Interviewer: An arginine on a helix sits in the middle of this site, between charged neighbors and a hydrophobic patch. The target is holo-[acyl-carrier-protein] synthase from Halorhodospira halophila, and the binder is an antibody Fv.

Target sequence: MIAGIGTDIVAVVRLERALERHGERFAQRILAPTELLNFREGGATAAFLARRFAAKEAASKALGTGFSDGVTLRDLEVVHDVRGQPSLRFHGAAAERAVALGVSEAALSLSDEREYAVAFVILVTG

Starting design: VH: QVQLVQSGAEVKKPGASVKVSCKAFGYTFTSDPIHWVRQAPGQGLEWVGWISPKSGSTNYAQKFQGRVTMTRDTSISTAYMELSRLRSDDTAVYYCARFSYSDPDEDIWGQGTMVTVSS VL: DIQMTQSPSSVSASVGDRVTIACRASESAFDDFNWYQQRPGKAPQLLIYAVDNLRSGVPSRFSGSGSGTDFTLTINSLQPEDFATYYCQQDYLDTVTFGGGTKLEIK

The two are predicted to dock like this:
Amino acid sequence: MIAGIGTDIVAVVRLERALERHGERFAQRILAPTELLNFREGGATAAFLARRFAAKEAASKALGTGFSDGVTLRDLEVVHDVRGQPSLRFHGAAAERAVALGVSEAALSLSDEREYAVAFVILVTG
Amino acid sequence: QVQLVQSGAEVKKPGASVKVSCKAFGYTFTSDPIHWVRQAPGQGLEWVGWISPKSGSTNYAQKFQGRVTMTRDTSISTAYMELSRLRSDDTAVYYCARFSYSDPDEDIWGQGTMVTVSS
Amino acid sequence: DIQMTQSPSSVSASVGDRVTIACRASESAFDDFNWYQQRPGKAPQLLIYAVDNLRSGVPSRFSGSGSGTDFTLTINSLQPEDFATYYCQQDYLDTVTFGGGTKLEIK
Repeated sequence: MIAGIGTDIVAVVRLERALERHGERFAQRILAPTELLNFREGGATAAFLARRFAAKEAASKALGTGFSDGVTLRDLEVVHDVRGQPSLRFHGAAAERAVALGVSEAALSLSDEREYAVAFVILVTG
Repeated sequence: QVQLVQSGAEVKKPGASVKVSCKAFGYTFTSDPIHWVRQAPGQGLEWVGWISPKSGSTNYAQKFQGRVTMTRDTSISTAYMELSRLRSDDTAVYYCARFSYSDPDEDIWGQGTMVTVSS
Repeated sequence: DIQMTQSPSSVSASVGDRVTIACRASESAFDDFNWYQQRPGKAPQLLIYAVDNLRSGVPSRFSGSGSGTDFTLTINSLQPEDFATYYCQQDYLDTVTFGGGTKLEIK
């Protein structure tokens, strides 16, 4: 059964401006530790951040909280398997909310173009 | 002694343009954005926009879109804000500011430039 | 853009009083939430950054608190130099927004 669904579209230029304004401290506030390492290894691009930001926004919508009740961007970690398939790992308040909803699986799909990133999240209960 | 020094007061007629300068001293000019914030007499603070001295990229508050242009000259560590098609409600003190994102204790503001628009 | 609603718009208080100023953001700015002090005829100065961190040289009688969309500046035991206007500010993503200000006047 579907416990929640969320989608989000992010203009890459917003992340470009945020990086220019805040520097790497901005990435540190958004990205979980493992994601931050991947960001640095991948050239520290705004496109990377846009994909992560879209995924995390979509996940927060699927949880039904947005970024209220202690749910943070860093708590909505995007992870990849050996084939590069993205998925989500929840931490902190996001994990507590996922447990409260009975979530057994979080599915994530990402797509991007030069100007936009889009994310789609489905939370499944088992 | 880190500081931002702005150009002097201006008196303009409605319909004219004004260009305010902001010169940085004592730090690497390209390290942080320069913000512009205005304050009409007896009123609150209103953000106008920012410019990245490194790239020249800008972002303007929606209210000023189409009337404001921010530029910089890195060779003299100076940022500029030009506001066109002036009207009386543009009368304000215009501040430039550096919001240091690497060290918030180094947040600094210029002294302000009074721009008066009167017929 | 995130809208900032600051209250009260003014307050009269005496030296030694405790004052609390509230600010509400229309959406979360996370920890990119700051407080500025402006004395008459002077440029604003950063007072508190990232919700609850005092800028160097700011007296410990000032404190910030809050989370999500609701934030508070508290001044314990007001001093004569504290009579000024206070602004909350969000600095999230690519825009900046200030609250409407709270003028703190001597009673």

How do they meet?

Designer: Every structure and outcome here comes from a structural model, so each is a plausible prediction that no measurement has confirmed. Numbering is sequential along each chain; binder residues carry VH or VL, and unprefixed residues are the target's. That arginine, R21, lies against VH P33, VH H35 and VH W50 and forms a salt bridge with VL D91. VL F30 and VL L93 cover the hydrophobic patch.

Interviewer: What happens with VL F30P and VL D94G?

Designer: The variant is a poorer predicted binder than the start. Originally, VL F30 rests on F67 and L73, and VL D94 pairs with R17. Losing the ring and the charge could both matter, but the variant has no reliable pose to inspect.

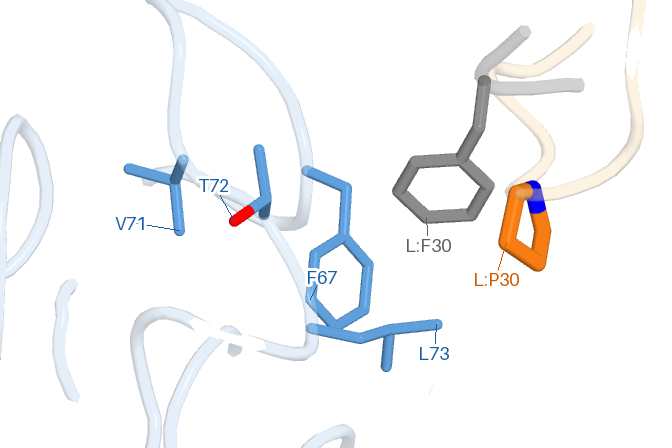
VL F30P, overlaid on the earlier pose near F67, V71, T72 and L73, with the old side chain gray, the new one orange and target residues blue. In every panel, a dashed line is a polar contact in that particular model; a bond that most other predictions lack is treated as absent in the text.

Interviewer: And VH Y101Q with VL L93T?

Designer: The calculation disfavors them. VH Y101 normally lies against H22, and VL L93 against F26 and F53. A short, polar threonine may suit those phenylalanines poorly, though the model cannot place this variant with confidence.

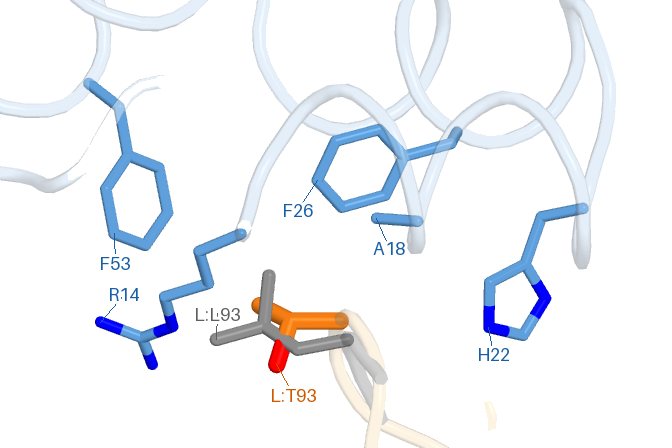
VL L93T beside A18, H22, F26 and F53.

Interviewer: What about VH S57V with VL Y92W?

Designer: This is a better predicted binder and becomes the running best. VH V57 trades a hydrogen bond to E20 for packing against it. Where the tyrosine only grazes the target, VL W92 settles onto F26 and L73 and makes a backbone hydrogen bond to R21. The larger ring plausibly fills the patch better, but neither substitution is tested alone.

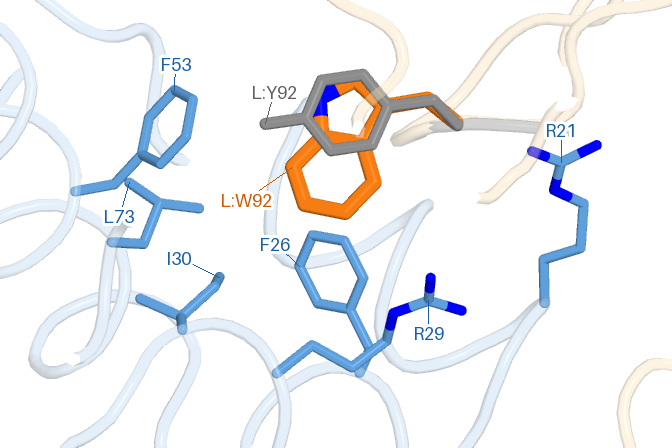
VL Y92W among R21, F26, I30, F53 and L73.

Interviewer: How does VL F30D fare?

Designer: It is less likely to bind, by the model. The aspartate gains a salt bridge with R29 but gives up F67 and L73, while VL D91 and VL L93 lose backbone hydrogen bonds to R21. The charge pair apparently cannot repay those losses.

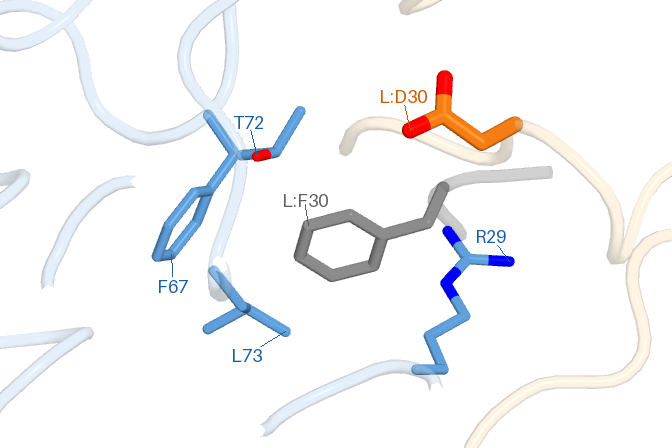
VL F30D near R29, F67 and L73.

Interviewer: And VH S55Y?

Designer: That gives a poorer predicted binder. The serine's hydrogen bond to E20 becomes a packing contact, and VL W92 and VL L93 lose their backbone bonds to R21. A small hydroxyl side chain seems to suit this carboxylate better.

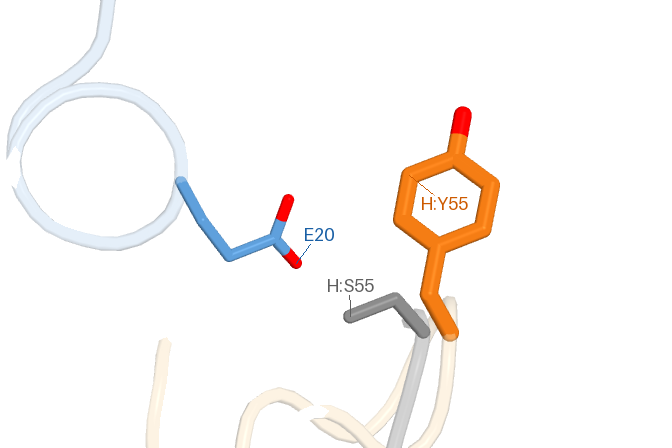
VH S55Y beside E20.

Interviewer: Suppose VH E106R accompanies VL F30D?

Designer: The calculation rates it about level, so the running best stays. VL D30 again swaps hydrophobic contact for R29, and VH R106 approaches the like-charged R25, where the glutamate has no steady contact. The pose shifts: VL D94 regains its salt bridge with R17, while some contacts with R21 and F26 disappear. These changes don't clearly explain why the pair holds level.

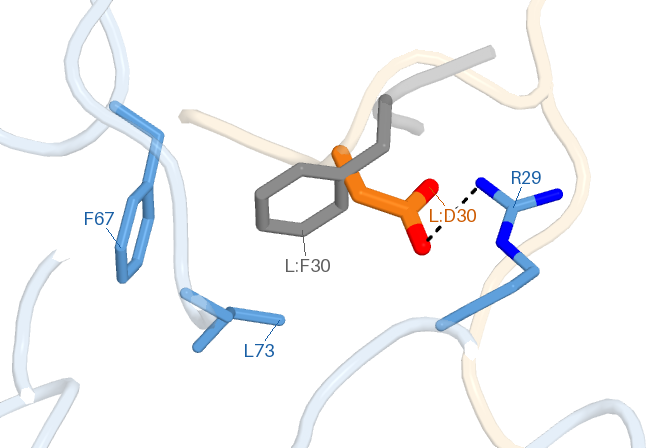
VL F30D with R29, F67 and L73.

Interviewer: What of VH S52G with VL T95N?

Designer: The pair is disfavored by the calculation. VH S52 hydrogen-bonds to E20, whereas VL T95 only brushes R21. Removing the serine's hydroxyl may be the cost, but no dependable pose emerges to support that.

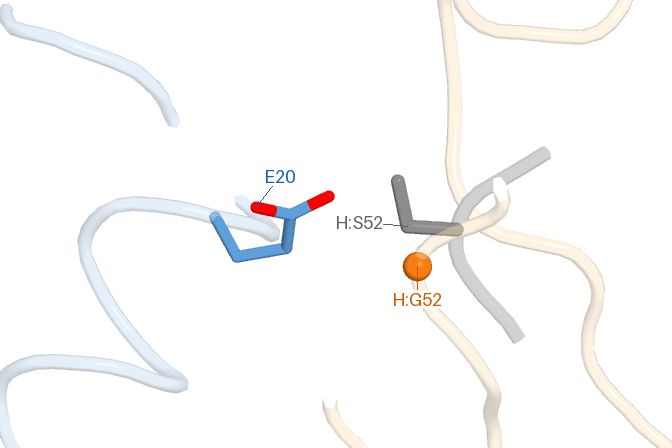
VH S52G beside E20.

Interviewer: What does VL L93M do?

Designer: It makes a better predicted binder and is carried forward. Methionine keeps the leucine's contacts with R14 and F26 and its backbone bonds to R21 and H22, and also reaches F53. VL W92 loses its backbone bond to R21, so the gain probably comes from the longer, flexible side chain fitting the patch.

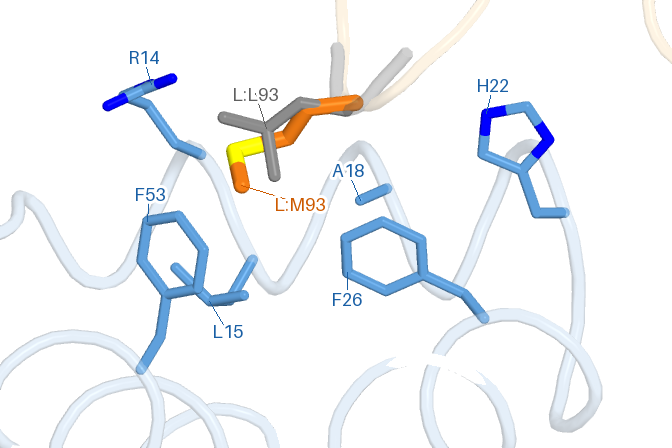
VL L93M among R14, H22, F26 and F53.

Interviewer: And VH S55Y with VH Y101K?

Designer: By the model, binding is less likely. VH Y55 again forfeits the hydrogen bond to E20. VH K101 reaches E20's backbone, R21 and R25, but abandons the tyrosine's packing on H22, R25 and R29. It also brings positive charge among arginines, which may add to the cost.

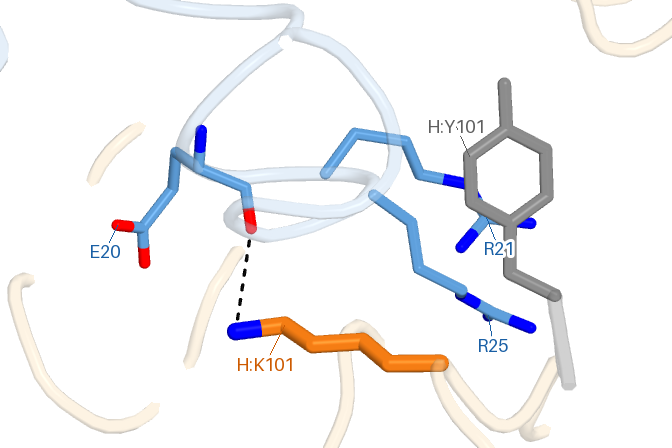
VH Y101K near E20, R21 and R25, with the old binder overlaid on the new pose.

Interviewer: How about VH T58N with VL F30L?

Designer: The variant is a poorer predicted binder. VH N58 turns a glancing contact with R17 into a backbone hydrogen bond, but VL L30 keeps only L73 and lets go of F67. Leucine may lack the ring's reach.

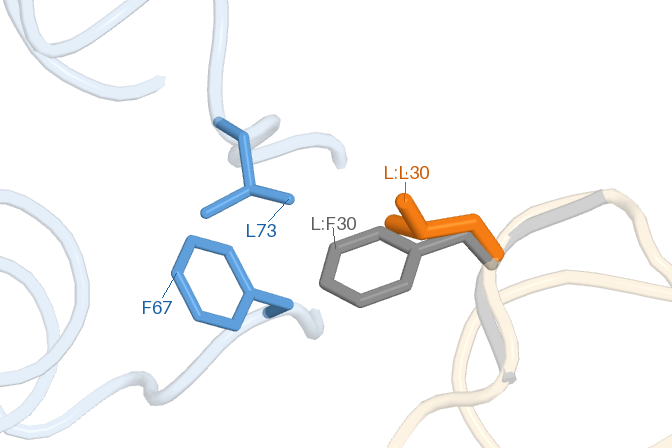
VL F30L beside F67 and L73.

Interviewer: And VH S52R with VH N59A?

Designer: The calculation disfavors this variant. VH R52 bonds to E20's backbone without forming a salt bridge, and VH W50 slips off E20. Alanine drops the asparagine's hydrogen bond and packing with R17. Either substitution could be responsible.

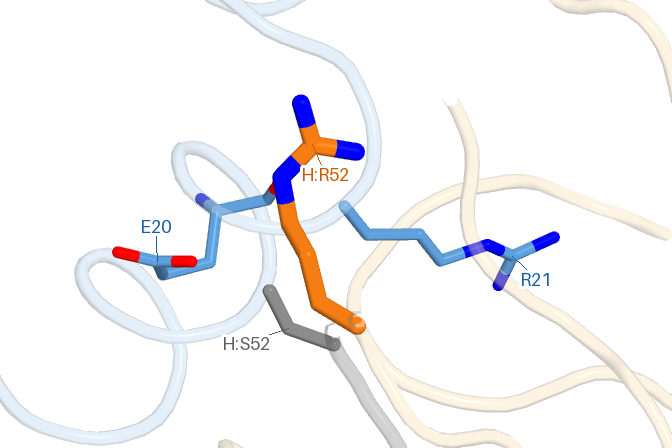
VH S52R near E20 and R21.

Interviewer: What follows from VL W92F with VL M93F?

Designer: A poorer predicted binder. VL F93 keeps the methionine's partners and adds L15, but VL F92, while retaining F26 and L73, loses R29 and I30. The tryptophan's breadth may matter more than the added contact.

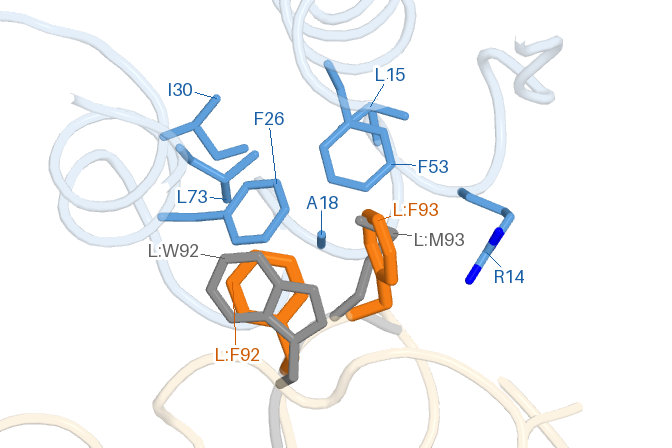
VL W92F and VL M93F among L15, F26, I30, F53 and L73.

Interviewer: What about VH P33W with VL D32W?

Designer: That variant is far less likely to bind, by the model. VH W33 adds R17 to the proline's contact with R21, but VH H35 and VH W50 come away from R21. VL W32 spreads over H22, R25, F26 and R29 at the expense of the salt bridge with R29. The added bulk seems to displace more useful interactions.

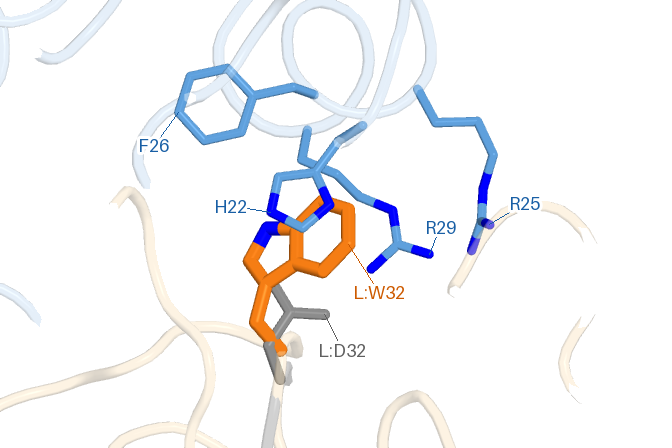
VL D32W beside H22, R25, F26 and R29.

Interviewer: And VH Y101D with VH S102L?

Designer: Predicted binding is about unchanged, and neither is kept. VH D101 hydrogen-bonds to H22 but loses the ring's contacts with R25 and R29, while VL contacts aside, VH L102 leans on R25, which the serine hardly reaches. Gains and losses may cancel.

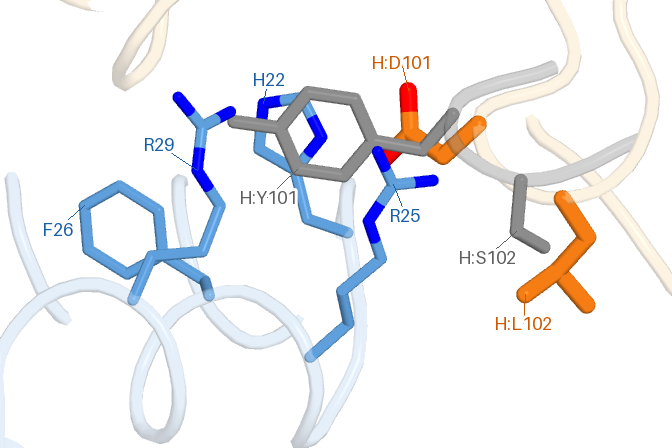
VH Y101D and VH S102L near H22, R25, F26 and R29.

Interviewer: How do VL D94G and VL V96T fare?

Designer: They are strongly disfavored by the calculation. In the running best, VL D94 packs against R14 and pairs with its charge; glycine offers only a backbone bond to H22. VL T96 loses the valine's faint contact with R21, and VH packing on E20 and R17 thins. Losing the acid, and perhaps loosening the loop, is a plausible cause.

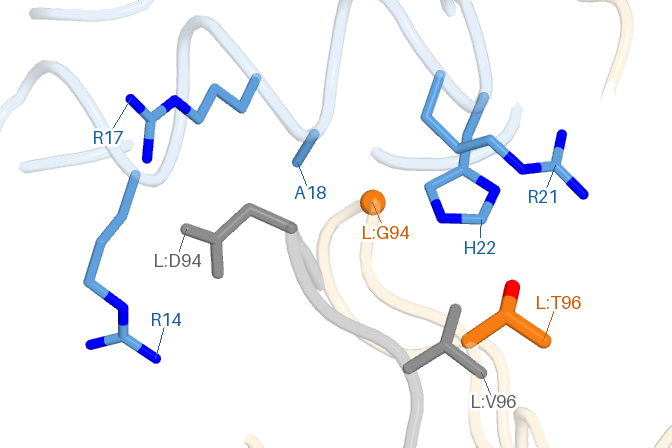
VL D94G and VL V96T near R14, R17, R21 and H22.

Interviewer: And VL A29V with VL M93L?

Designer: The result is a poorer predicted binder. VL position 29 has no lasting target contact either way. Returning to leucine loses F53, consistent with the earlier preference for methionine, and VL W92 loses contacts with H22 and R29.

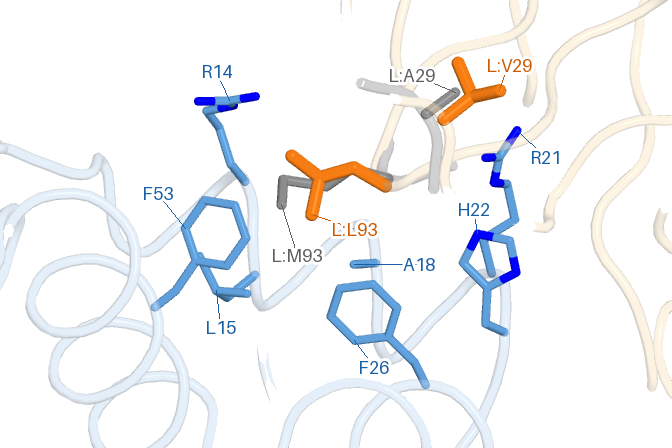
VL M93L and VL A29V, shown with R14, H22, F26 and F53.

Interviewer: What about VH S102D with VL D91Q?

Designer: The calculation favors this variant, which becomes the running best. Where the serine skims R25, VH D102 forms salt bridges with R25 and R29. VL Q91 replaces the salt bridge to R21 with side-chain and backbone hydrogen bonds. VL W92 gains F53 and VL M93 gains L15, although VL W92 releases H22 and R29, and VH H35 leaves R21. An acid between arginines makes chemical sense, but the credit cannot be divided.

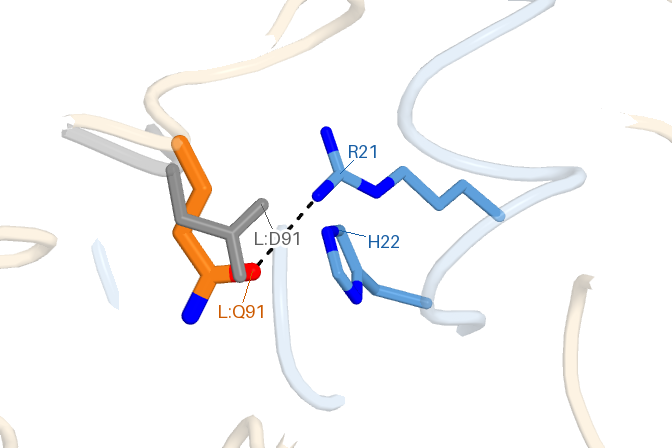
VL D91Q beside R21 and H22.

Interviewer: Which design comes out best overall?

Designer: The one carrying VH S57V, VH S102D, VL D91Q, VL Y92W and VL L93M. It is a far better predicted binder than the start, with a confidently modelled interface.

Final design: VH: QVQLVQSGAEVKKPGASVKVSCKAFGYTFTSDPIHWVRQAPGQGLEWVGWISPKSGVTNYAQKFQGRVTMTRDTSISTAYMELSRLRSDDTAVYYCARFSYDDPDEDIWGQGTMVTVSS VL: DIQMTQSPSSVSASVGDRVTIACRASESAFDDFNWYQQRPGKAPQLLIYAVDNLRSGVPSRFSGSGSGTDFTLTINSLQPEDFATYYCQQQWMDTVTFGGGTKLEIK

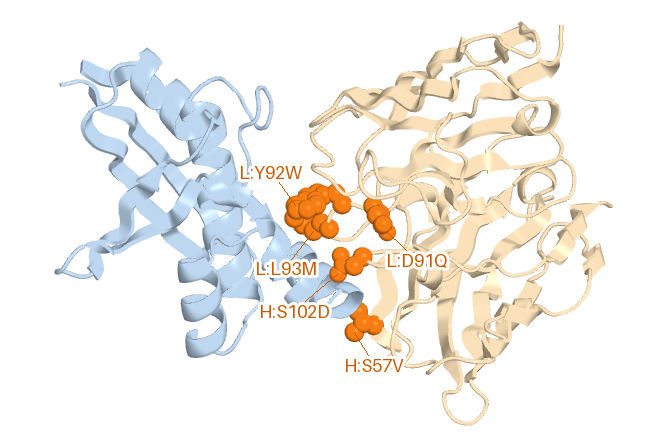
The final complex, with the target pale blue, the binder pale orange and side chains that differ from the start as orange spheres.

Interviewer: So what does this target want from a binder?

Designer: The predictions favor large hydrophobic side chains on the patch around F26, F53, F67 and L73: phenylalanine at VL 30, tryptophan at VL 92 and flexible methionine at VL 93. Around it, they favor acids facing arginines, with VL D94 at R14, VL D32 at R29, VH D32 at R25, and VH D102 between R25 and R29, where the ring of VH Y101 also lies.

R21 is held by packing from VH P33 and VH W50 and by hydrogen bonds from VL Q91 and the nearby backbone, so it need not have a salt bridge. Small polar side chains suit the remaining edge: VH S52 and VH S55 bond to E20 beside VH V57, and VH N59 bonds to R17.

The predictions generally disfavor shrinking the hydrophobic anchors, enlarging those serines, crowding R21, or removing the acids at VL 32 and VL 94, though much of that evidence comes from paired substitutions.